# Fitting a minibinder to an archaeal ADP-ribose pyrophosphatase

The site considered here, on an archaeal ADP-ribose pyrophosphatase, mixes aromatic and aliphatic side chains with arginines, lysines and carboxylates. A binder must cover the nonpolar surface without burying charges that have no partner. All binding effects below are predictions from modelled interfaces, and neither structures nor outcomes have been measured.

Target sequence: MEHQRPRITAAVLVEKDGKFLLAERNKQNYNGYWVIPGGGVQFGETLKDAAVRELKEETNIDADIIKQICYKEIINVPGNYHSIVFYYLAKPKNNNIKAKGDVSQAKFFSIEEIKKLKIAESVELVLKEAGFWK

Starting 91-residue minibinder: GVEERLEAVREEARGFIGEEQFDRLVEVAEEKVRENPDMSKEEKGDAAYDAVLEVFREFGIPLNDPDDYLDRLVDTALKIIEIFADEAAAQ

The two are predicted to dock like this:
């Protein structure tokens, strides 16, 4: 059994001038979908450090965390999957976006633009929780 | 054949998709191929994504993780779609 305890992930919603940084998953078979950048917390790493590290690795953006927005749980026992995801709000320290790894593109979008994208469920939910979804 | 290919995908997915979830995913994927047997590569990807959301919503499992779990689920659905698409093309 690969996951006998929950995975811990951390993600960061980077906001600048009413626009939000999203990353497109790098899929060879399709132009996937847009997500809030993030990933697994490593042993010995804080949630905030993991969120910032994943952001840098995926998008080349450095950011200052402002606050925790929320956390979400995904529980699928028959599928041997359990994750707790912590979402943070941050401001960017640079604007030199460069998509890396599993991310095919990274870009700032307005709310109106996001409504036209294929997005992971979390994007809308987190934006609503943070009070930005209109 | 189809059954042997589906069993290989099921075995691969056994560590992250439940048996009933997998059965339902096969059903939804087959229906999508039946509705459009000549899907382009992009259309197959969209169908795979839609199939995962339909099935996991039916089971009450939110897919709001920025991790690669949704990617793994969609990749599995795409394999199933390809199996049925190959079958349709051979007929």
């Amino acid at each position: 059994m690969e996951h006998q305890r929950p995975r811990i992930t951390a993600a960061v919603l980077v906001e600048k001038d009413g626009k939000f940084l999203l990353a497109e998953r790098n899929k060879q078979n399709y132009n996937g979908y847009w997500v809030i950048p993030g990933g697994g917390v490593q042993f010995g790493e804080t949630l905030k450090d993991a969120a910032v590290r994943e952001l840098k690795e995926e998008t080349n953006i450095d950011a200052d965390i402002i606050k925790q927005i929320c956390y979400k749980e995904i529980i699928n026992v028959p599928g041997n999957y359990h994750s707790i995801v912590f979402y943070y709000l941050a401001k960017p320290k640079n604007n030199n976006i460069k998509a890396k790894g599993d991310v095919s593109q990274a870009k700032f979008f307005s709310i109106e633009e996001i409504k036209k994208l294929k997005i992971a469920e979390s994007v809308e939910l987190v934006l609503k929780e943070a009070g930005f979804w209109k | 054949g189809v059954e042997e290919r589906l069993e290989a995908v099921r075995e691969e997915a056994r560590g992250f998709i439940g048996e009933e979830q997998f059965d339902r995913l096969v059903e939804v994927a087959e229906e999508k191929v039946r509705e459009n047997p000549d899907m382009s590569k992009e259309e197959k990807g969209d169908a795979a994504y839609d199939a995962v959301l339909e099935v996991f919503r039916e089971f009450g499992i939110p897919l709001n993780d920025p991790d690669d779990y949704l990617d793994r689920l969609v990749d599995t659905a795409l394999k199933i779609i390809e199996i049925f698409a190959d079958e349709a093309a051979a007929q």

The binder initially meets the target mainly through helix 3, helix 4 and the loop between them. Each mutant is built on, and compared with, the template, meaning the best design so far. Substitutions always refer to the binder.

## D67->E/Y69->R

Following D67->E/Y69->R, the complex shows essentially unchanged predicted binding, and the template stays. In the loop, E67 preserves the salt bridge to target R7 and adds a hydrogen bond to target T9. On helix 4, R69 still lies against target Y81 but gives up the tyrosine's hydrogen bond to target N76. The changes may be individually mild or may offset each other.

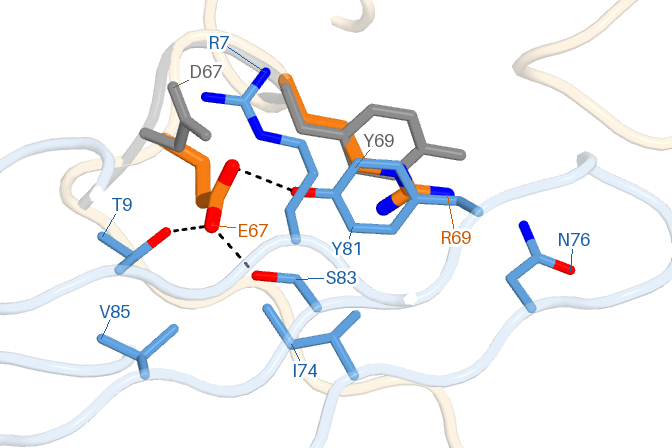
D67->E/Y69->R near target R7, T9, N76 and Y81, with old side chains gray, new ones orange and target residues blue. In every panel, a dashed line is a polar contact in that particular model; the text counts only contacts that most of the models share.

## P62->D/N64->F

For P62->D/N64->F, the prediction is improved binding, and this mutant becomes the template. N64 loses its backbone hydrogen bond to target Y87, while the replacing ring keeps contact with target K72, I74 and S122 and reaches L125. D62 replaces a proline that only grazes the target and brings a negative charge close to target E121. Added nonpolar contact plausibly outweighs that repulsion, although neither loop substitution is tested alone.

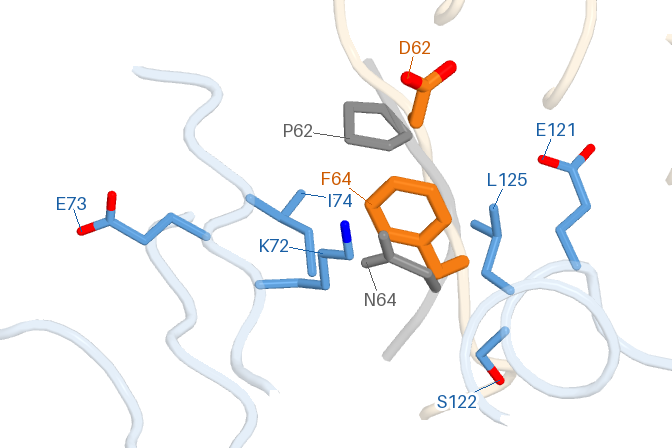
P62->D/N64->F with target K72, I74, E121, S122 and L125.

## F64->L/L78->I

In the F64->L/L78->I mutant, the binder's predicted hold is weaker, so both are dropped. L64 retains target I74 and gains Y81 but leaves K72, S122 and L125. On helix 4, residue 78 shifts from target N29 to Y30. Either rearrangement could carry the cost.

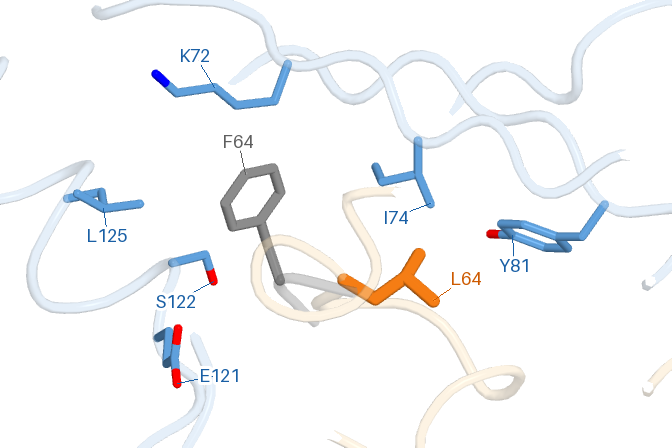
F64->L with target K72, I74, Y81, S122 and L125.

## D50->E/P66->Y

Following D50->E/P66->Y, modelled binding improves, and both substitutions are carried forward. Where the loop proline merely brushes target R25, Y66 spreads over target R25, Y33 and V35 and hydrogen-bonds to Y30. Residue 50, on helix 3, has no persistent target contact in either form. The ring's broad surface is thus the likelier source of the gain, though it is not isolated.

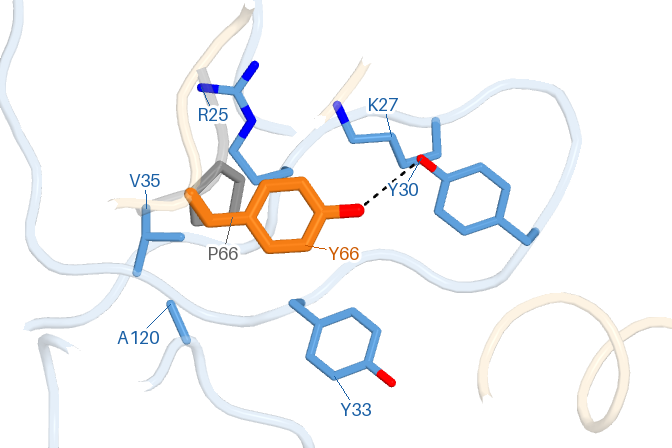
P66->Y with target R25, Y30, Y33 and V35.

## G15->Y/L53->F

The prediction for G15->Y/L53->F is much weaker binding, and the pair is discarded. Loop residue 15 keeps its backbone hydrogen bond to target N80, and residue 53 on helix 3 still rests on target E121. Elsewhere, binder D71 loses its salt bridge to target K27. The local contacts do not explain so large a decline, though two bulky rings might strain the binder.

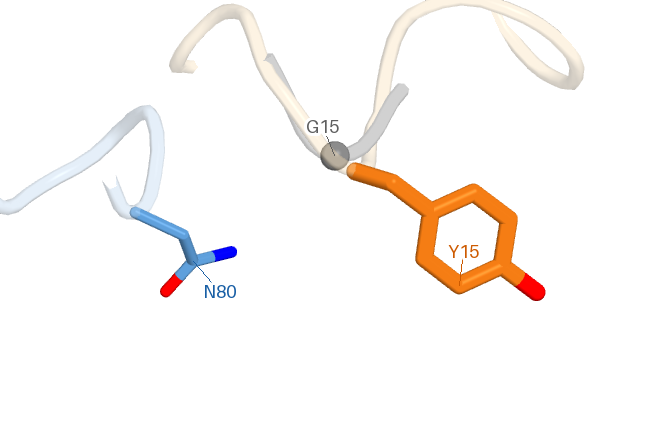
G15->Y beside target N80.

## I17->M/D67->G

In the I17->M/D67->G mutant, the modelled hold is weaker, and the template stands. Loop residue 17 only skims target P78 and G79 either way. Glycine at 67 removes the aspartate's hydrogen bond to target Y81 and adds backbone freedom, making it the more probable culprit.

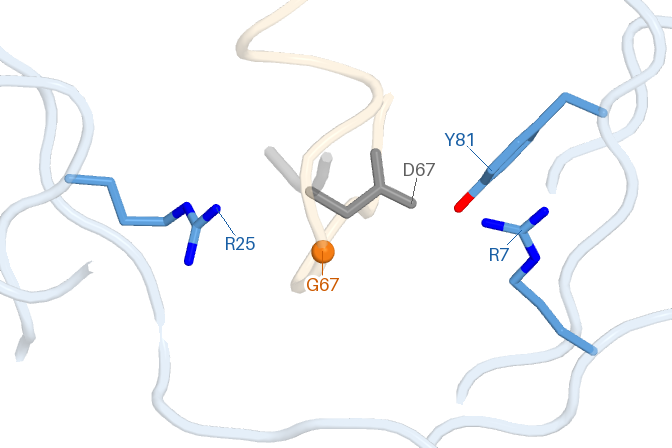
D67->G with target R7, R25 and Y81.

## V74->I

Following V74->I, predicted binding is about the same, and valine is retained. Both side chains on helix 4 lie against target Y30, so the extra carbon apparently finds nothing further to cover.

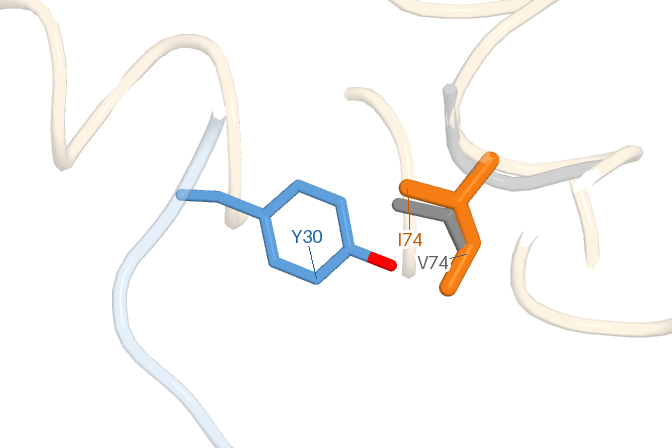
V74->I beside target Y30.

## Y66->F

For Y66->F, the computed verdict is little change, and tyrosine stays. F66 loses the hydrogen bond to target Y30 but preserves the contacts with target R25, Y33 and V35 and adds A120. In this template, the ring seems to matter more than its hydroxyl.

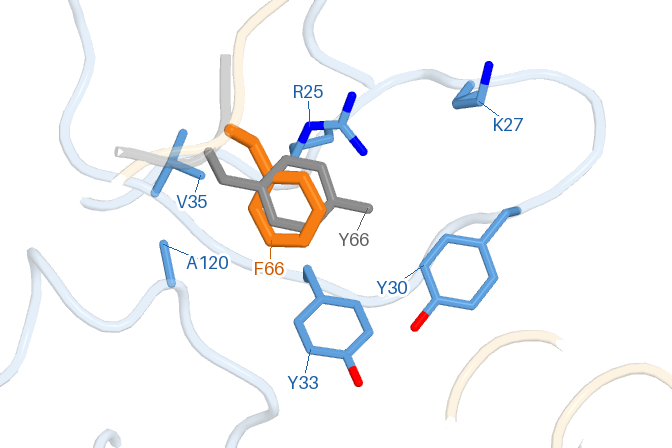
Y66->F with target R25, Y30, Y33, V35 and A120.

## D67->P

In the D67->P mutant, the predicted hold is far weaker, and proline is rejected. It touches target R25 but cannot reproduce the hydrogen bond to target Y81, and binder Y66 also loses its bond to target Y30. Together with the glutamate and glycine mutants, this suggests that position 67 favors a carboxylate. Proline may additionally distort the turn into helix 4.

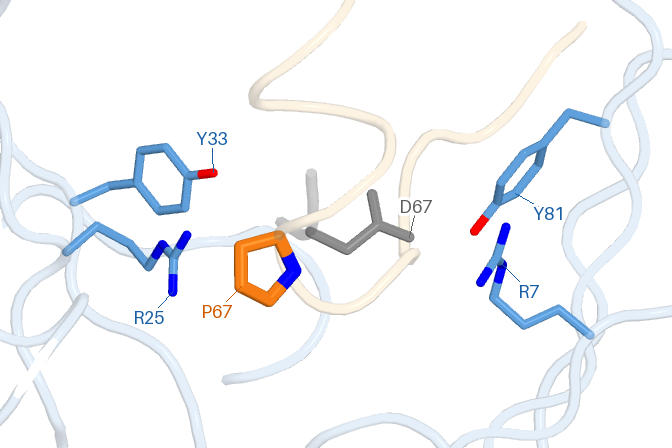
D67->P with target R7, R25, Y33 and Y81.

## D68->L

Following D68->L, predicted binding is severely impaired, so aspartate remains. At the start of helix 4, D68 pairs with target R25 despite lying near target D102. Leucine removes both attraction and repulsion while making scarcely any contact. Since the bridge also lapses in Y66->F at no evident cost, the penalty may partly reflect placing a hydrocarbon among charged groups.

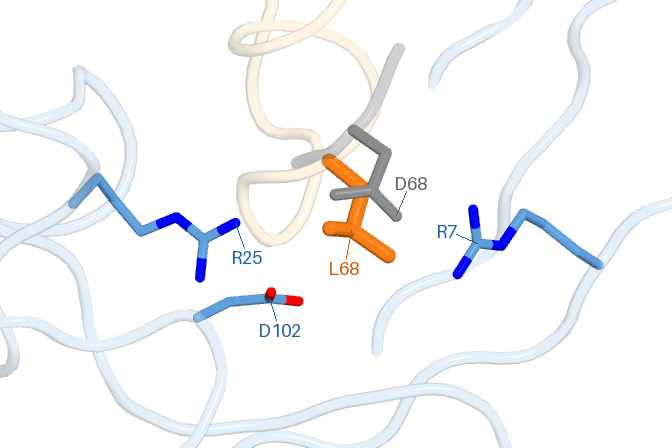
D68->L with target R7, R25 and D102.

## F64->P

The prediction for F64->P is stronger binding, and proline enters the template. Residue 64 trades target K72, S122 and L125, including a backbone hydrogen bond to S122, for target I74 and Y81. Its neighbor D65 now meets target V35 and hydrogen-bonds to S122, while binder Y49 gains target Y30. L64 reaches the same partners as P64 in a mutant predicted to be weaker, albeit alongside L78->I. Proline's advantage may therefore lie in restricting the loop to a favorable shape.

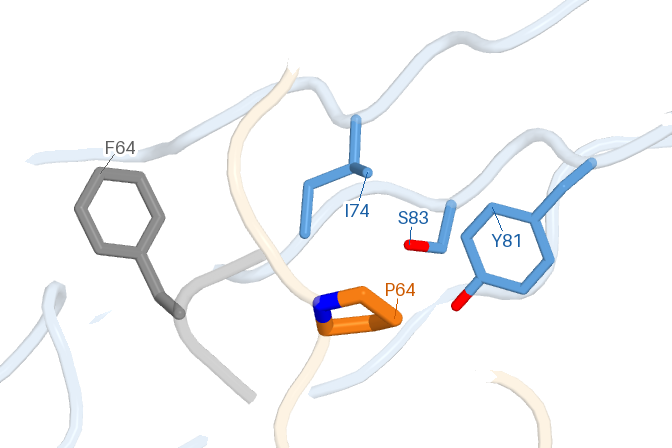
F64->P with target I74, Y81 and S83, the old binder superimposed on the new pose.

## L53->R/V74->I

In the L53->R/V74->I mutant, the modelled hold is essentially unchanged, and neither is kept. Residue 53 makes only glancing contact with target E121, even as an arginine that could in principle pair with it. Residue 74 again rests on target Y30 in either form.

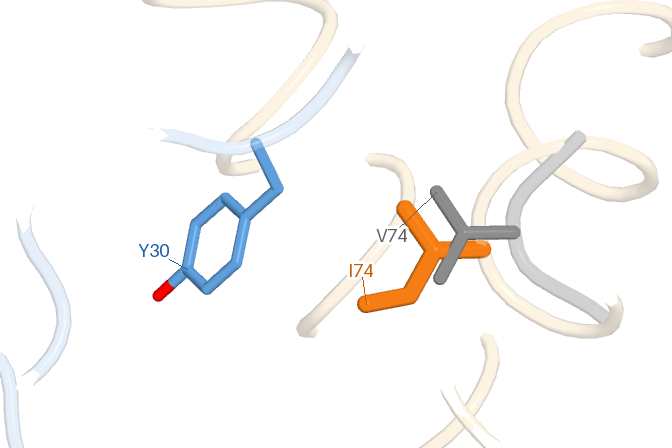
V74->I next to target Y30.

## Y69->F/D71->N

Following Y69->F/D71->N, computed binding falls sharply, and the template is retained. F69 stays against target Y81 but cannot hydrogen-bond to target N76. Further along helix 4, N71 still touches target K27 but loses both the salt bridge to it and the hydrogen bond to target Y30. Because the earlier mutant containing R69 tolerates losing the N76 bond, suspicion falls more on neutralizing D71, without proof.

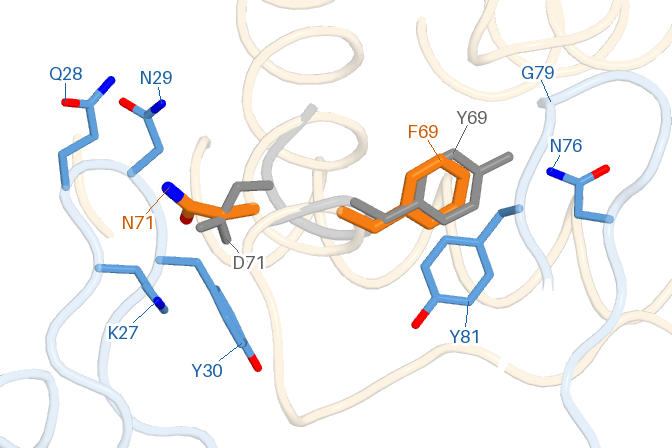
Y69->F/D71->N with target K27, Y30, N76 and Y81.

## F16->W/D62->E

For F16->W/D62->E, the prediction is no appreciable change, and the template stays. Either ring at loop position 16 only brushes target N76 and G79. D62 in this template forms a salt bridge with target K72, which E62 preserves while escaping the close approach to target E121.

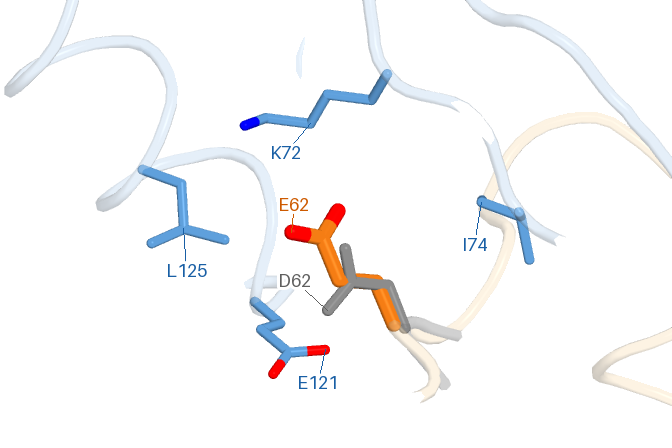
D62->E with target K72, I74, E121 and L125.

## I17->L

In the I17->L mutant, the predicted hold is about the same, and isoleucine remains. Both isomers sit at the fringe of target P78 and G79, probably too far out for their branching to matter.

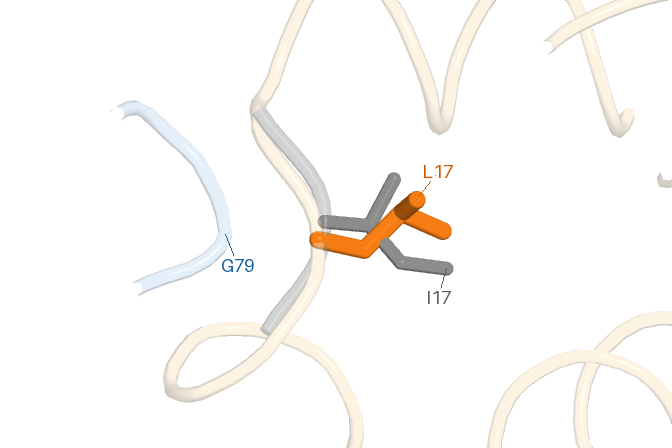
I17->L near target G79.

## D62->E

Following D62->E alone, modelled binding is essentially unchanged, so aspartate is kept. The bridge to target K72 again survives, and easing the repulsion from target E121 brings no evident benefit. Either carboxylate length appears to serve.

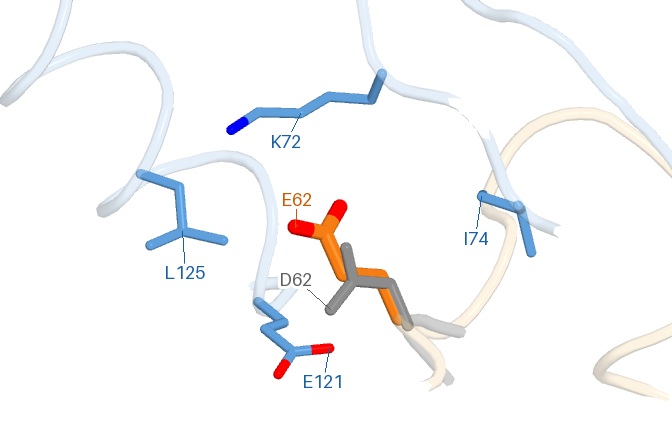
D62->E on its own, with target K72 and E121.

## A29->V

For A29->V, the computed verdict is little change, and valine is not adopted. This helix 2 position makes no lasting contact with the target in either form.

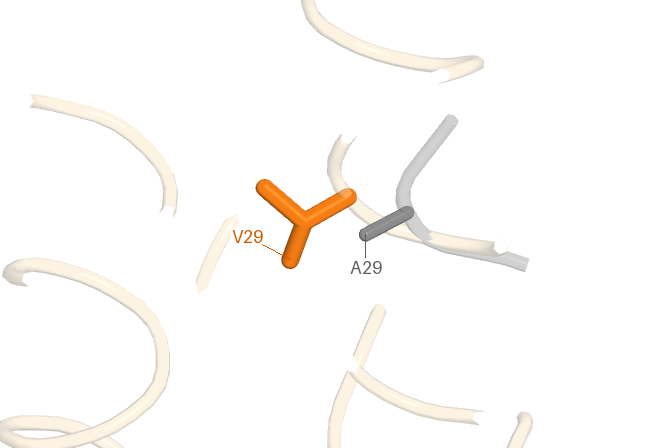
A29->V, with no target residue close enough to be drawn.

## Y69->H/L78->S

In the Y69->H/L78->S mutant, the predicted hold is much weaker, and both are discarded. H69 keeps target Y81 but loses the hydrogen bond to target N76, and the small S78 no longer reaches target N29. Binder Y66 also loses its backbone hydrogen bond to target R7. Weakening two points along helix 4 may loosen the adjoining loop, but their shares cannot be separated.

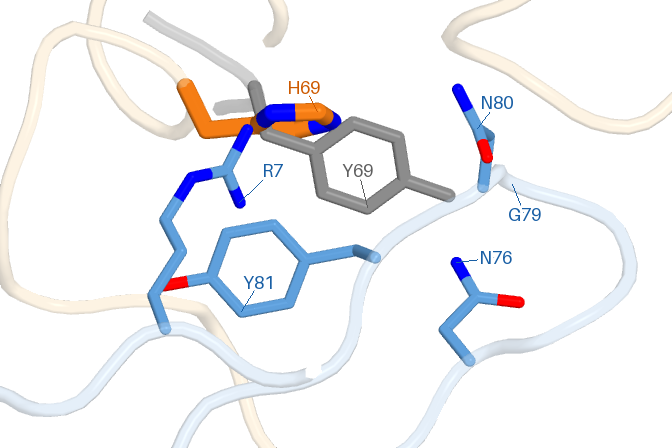
Y69->H with target R7, N76 and Y81.

## Y49->K/Y66->E

Following Y49->K/Y66->E, predicted binding is greatly impaired, and the template stands. Y66 is by now extensively enclosed, contacting target T9, A11, I36, G38, G39, V85 and Y87 and hydrogen-bonding to R7 and the backbone of I36. E66 gives up this network and touches only target V35. On helix 3, K49 retains target Y33 but loses Y30. Emptying the largely nonpolar pocket around Y66 probably dominates, though both aromatic losses may contribute.

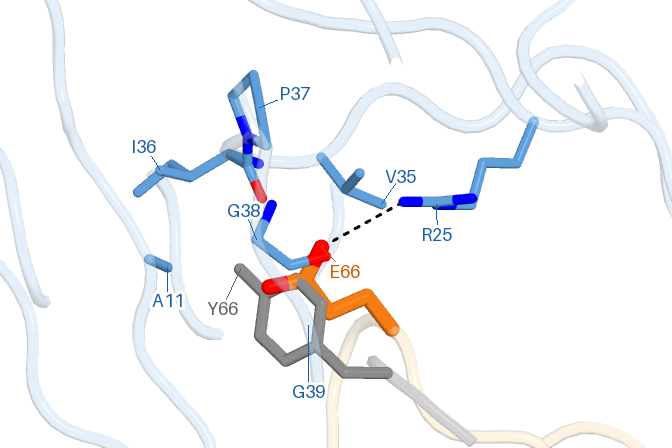
Y66->E with target A11, V35, I36, G38 and G39.

## The resulting design

The best design is the template established by F64->P. It differs from the start by D50->E/P62->D/N64->P/P66->Y and is predicted to bind far better, with a confidently modelled interface.

Final sequence: GVEERLEAVREEARGFIGEEQFDRLVEVAEEKVRENPDMSKEEKGDAAYEAVLEVFREFGIDLPDYDDYLDRLVDTALKIIEIFADEAAAQ

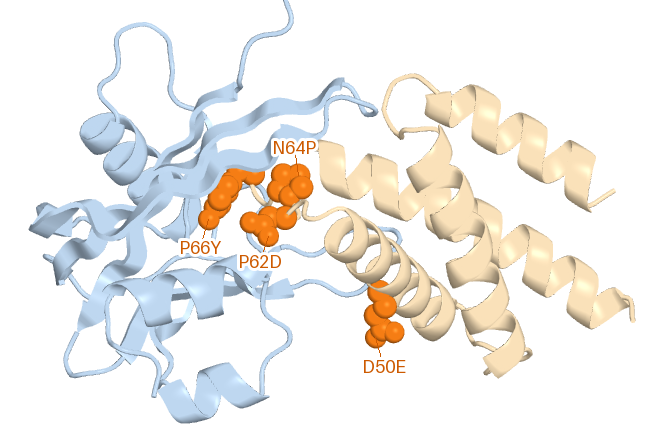
The whole final complex, with the target pale blue, the binder pale orange and side chains that differ from the start as orange spheres.

## What this target wants

The predictions favor an interface centered on the loop before helix 4. Proline suits binder position 64, against target I74 and Y81, and an aromatic ring suits 66, where tyrosine fills the pocket lined by target A11, I36, V85 and Y87.

Around this core, the models favor carboxylates: binder 62 toward target K72, 67 toward target R7 and Y81, 68 near target R25, and 71 toward target K27. Glutamate is tolerated at 62 and, in a double mutant, at 67. Binder Y49, Y69 and L78 are best preserved as flanking contacts, although the evidence for each comes from paired substitutions.

The predictions argue against glycine or proline at 67 and leucine at 68 and, less directly, against a charge at 66, a neutral amide at 71 or simultaneous bulky rings at 15 and 53. Conservative changes at 16, 17, 29 and 74 offer no predicted gain.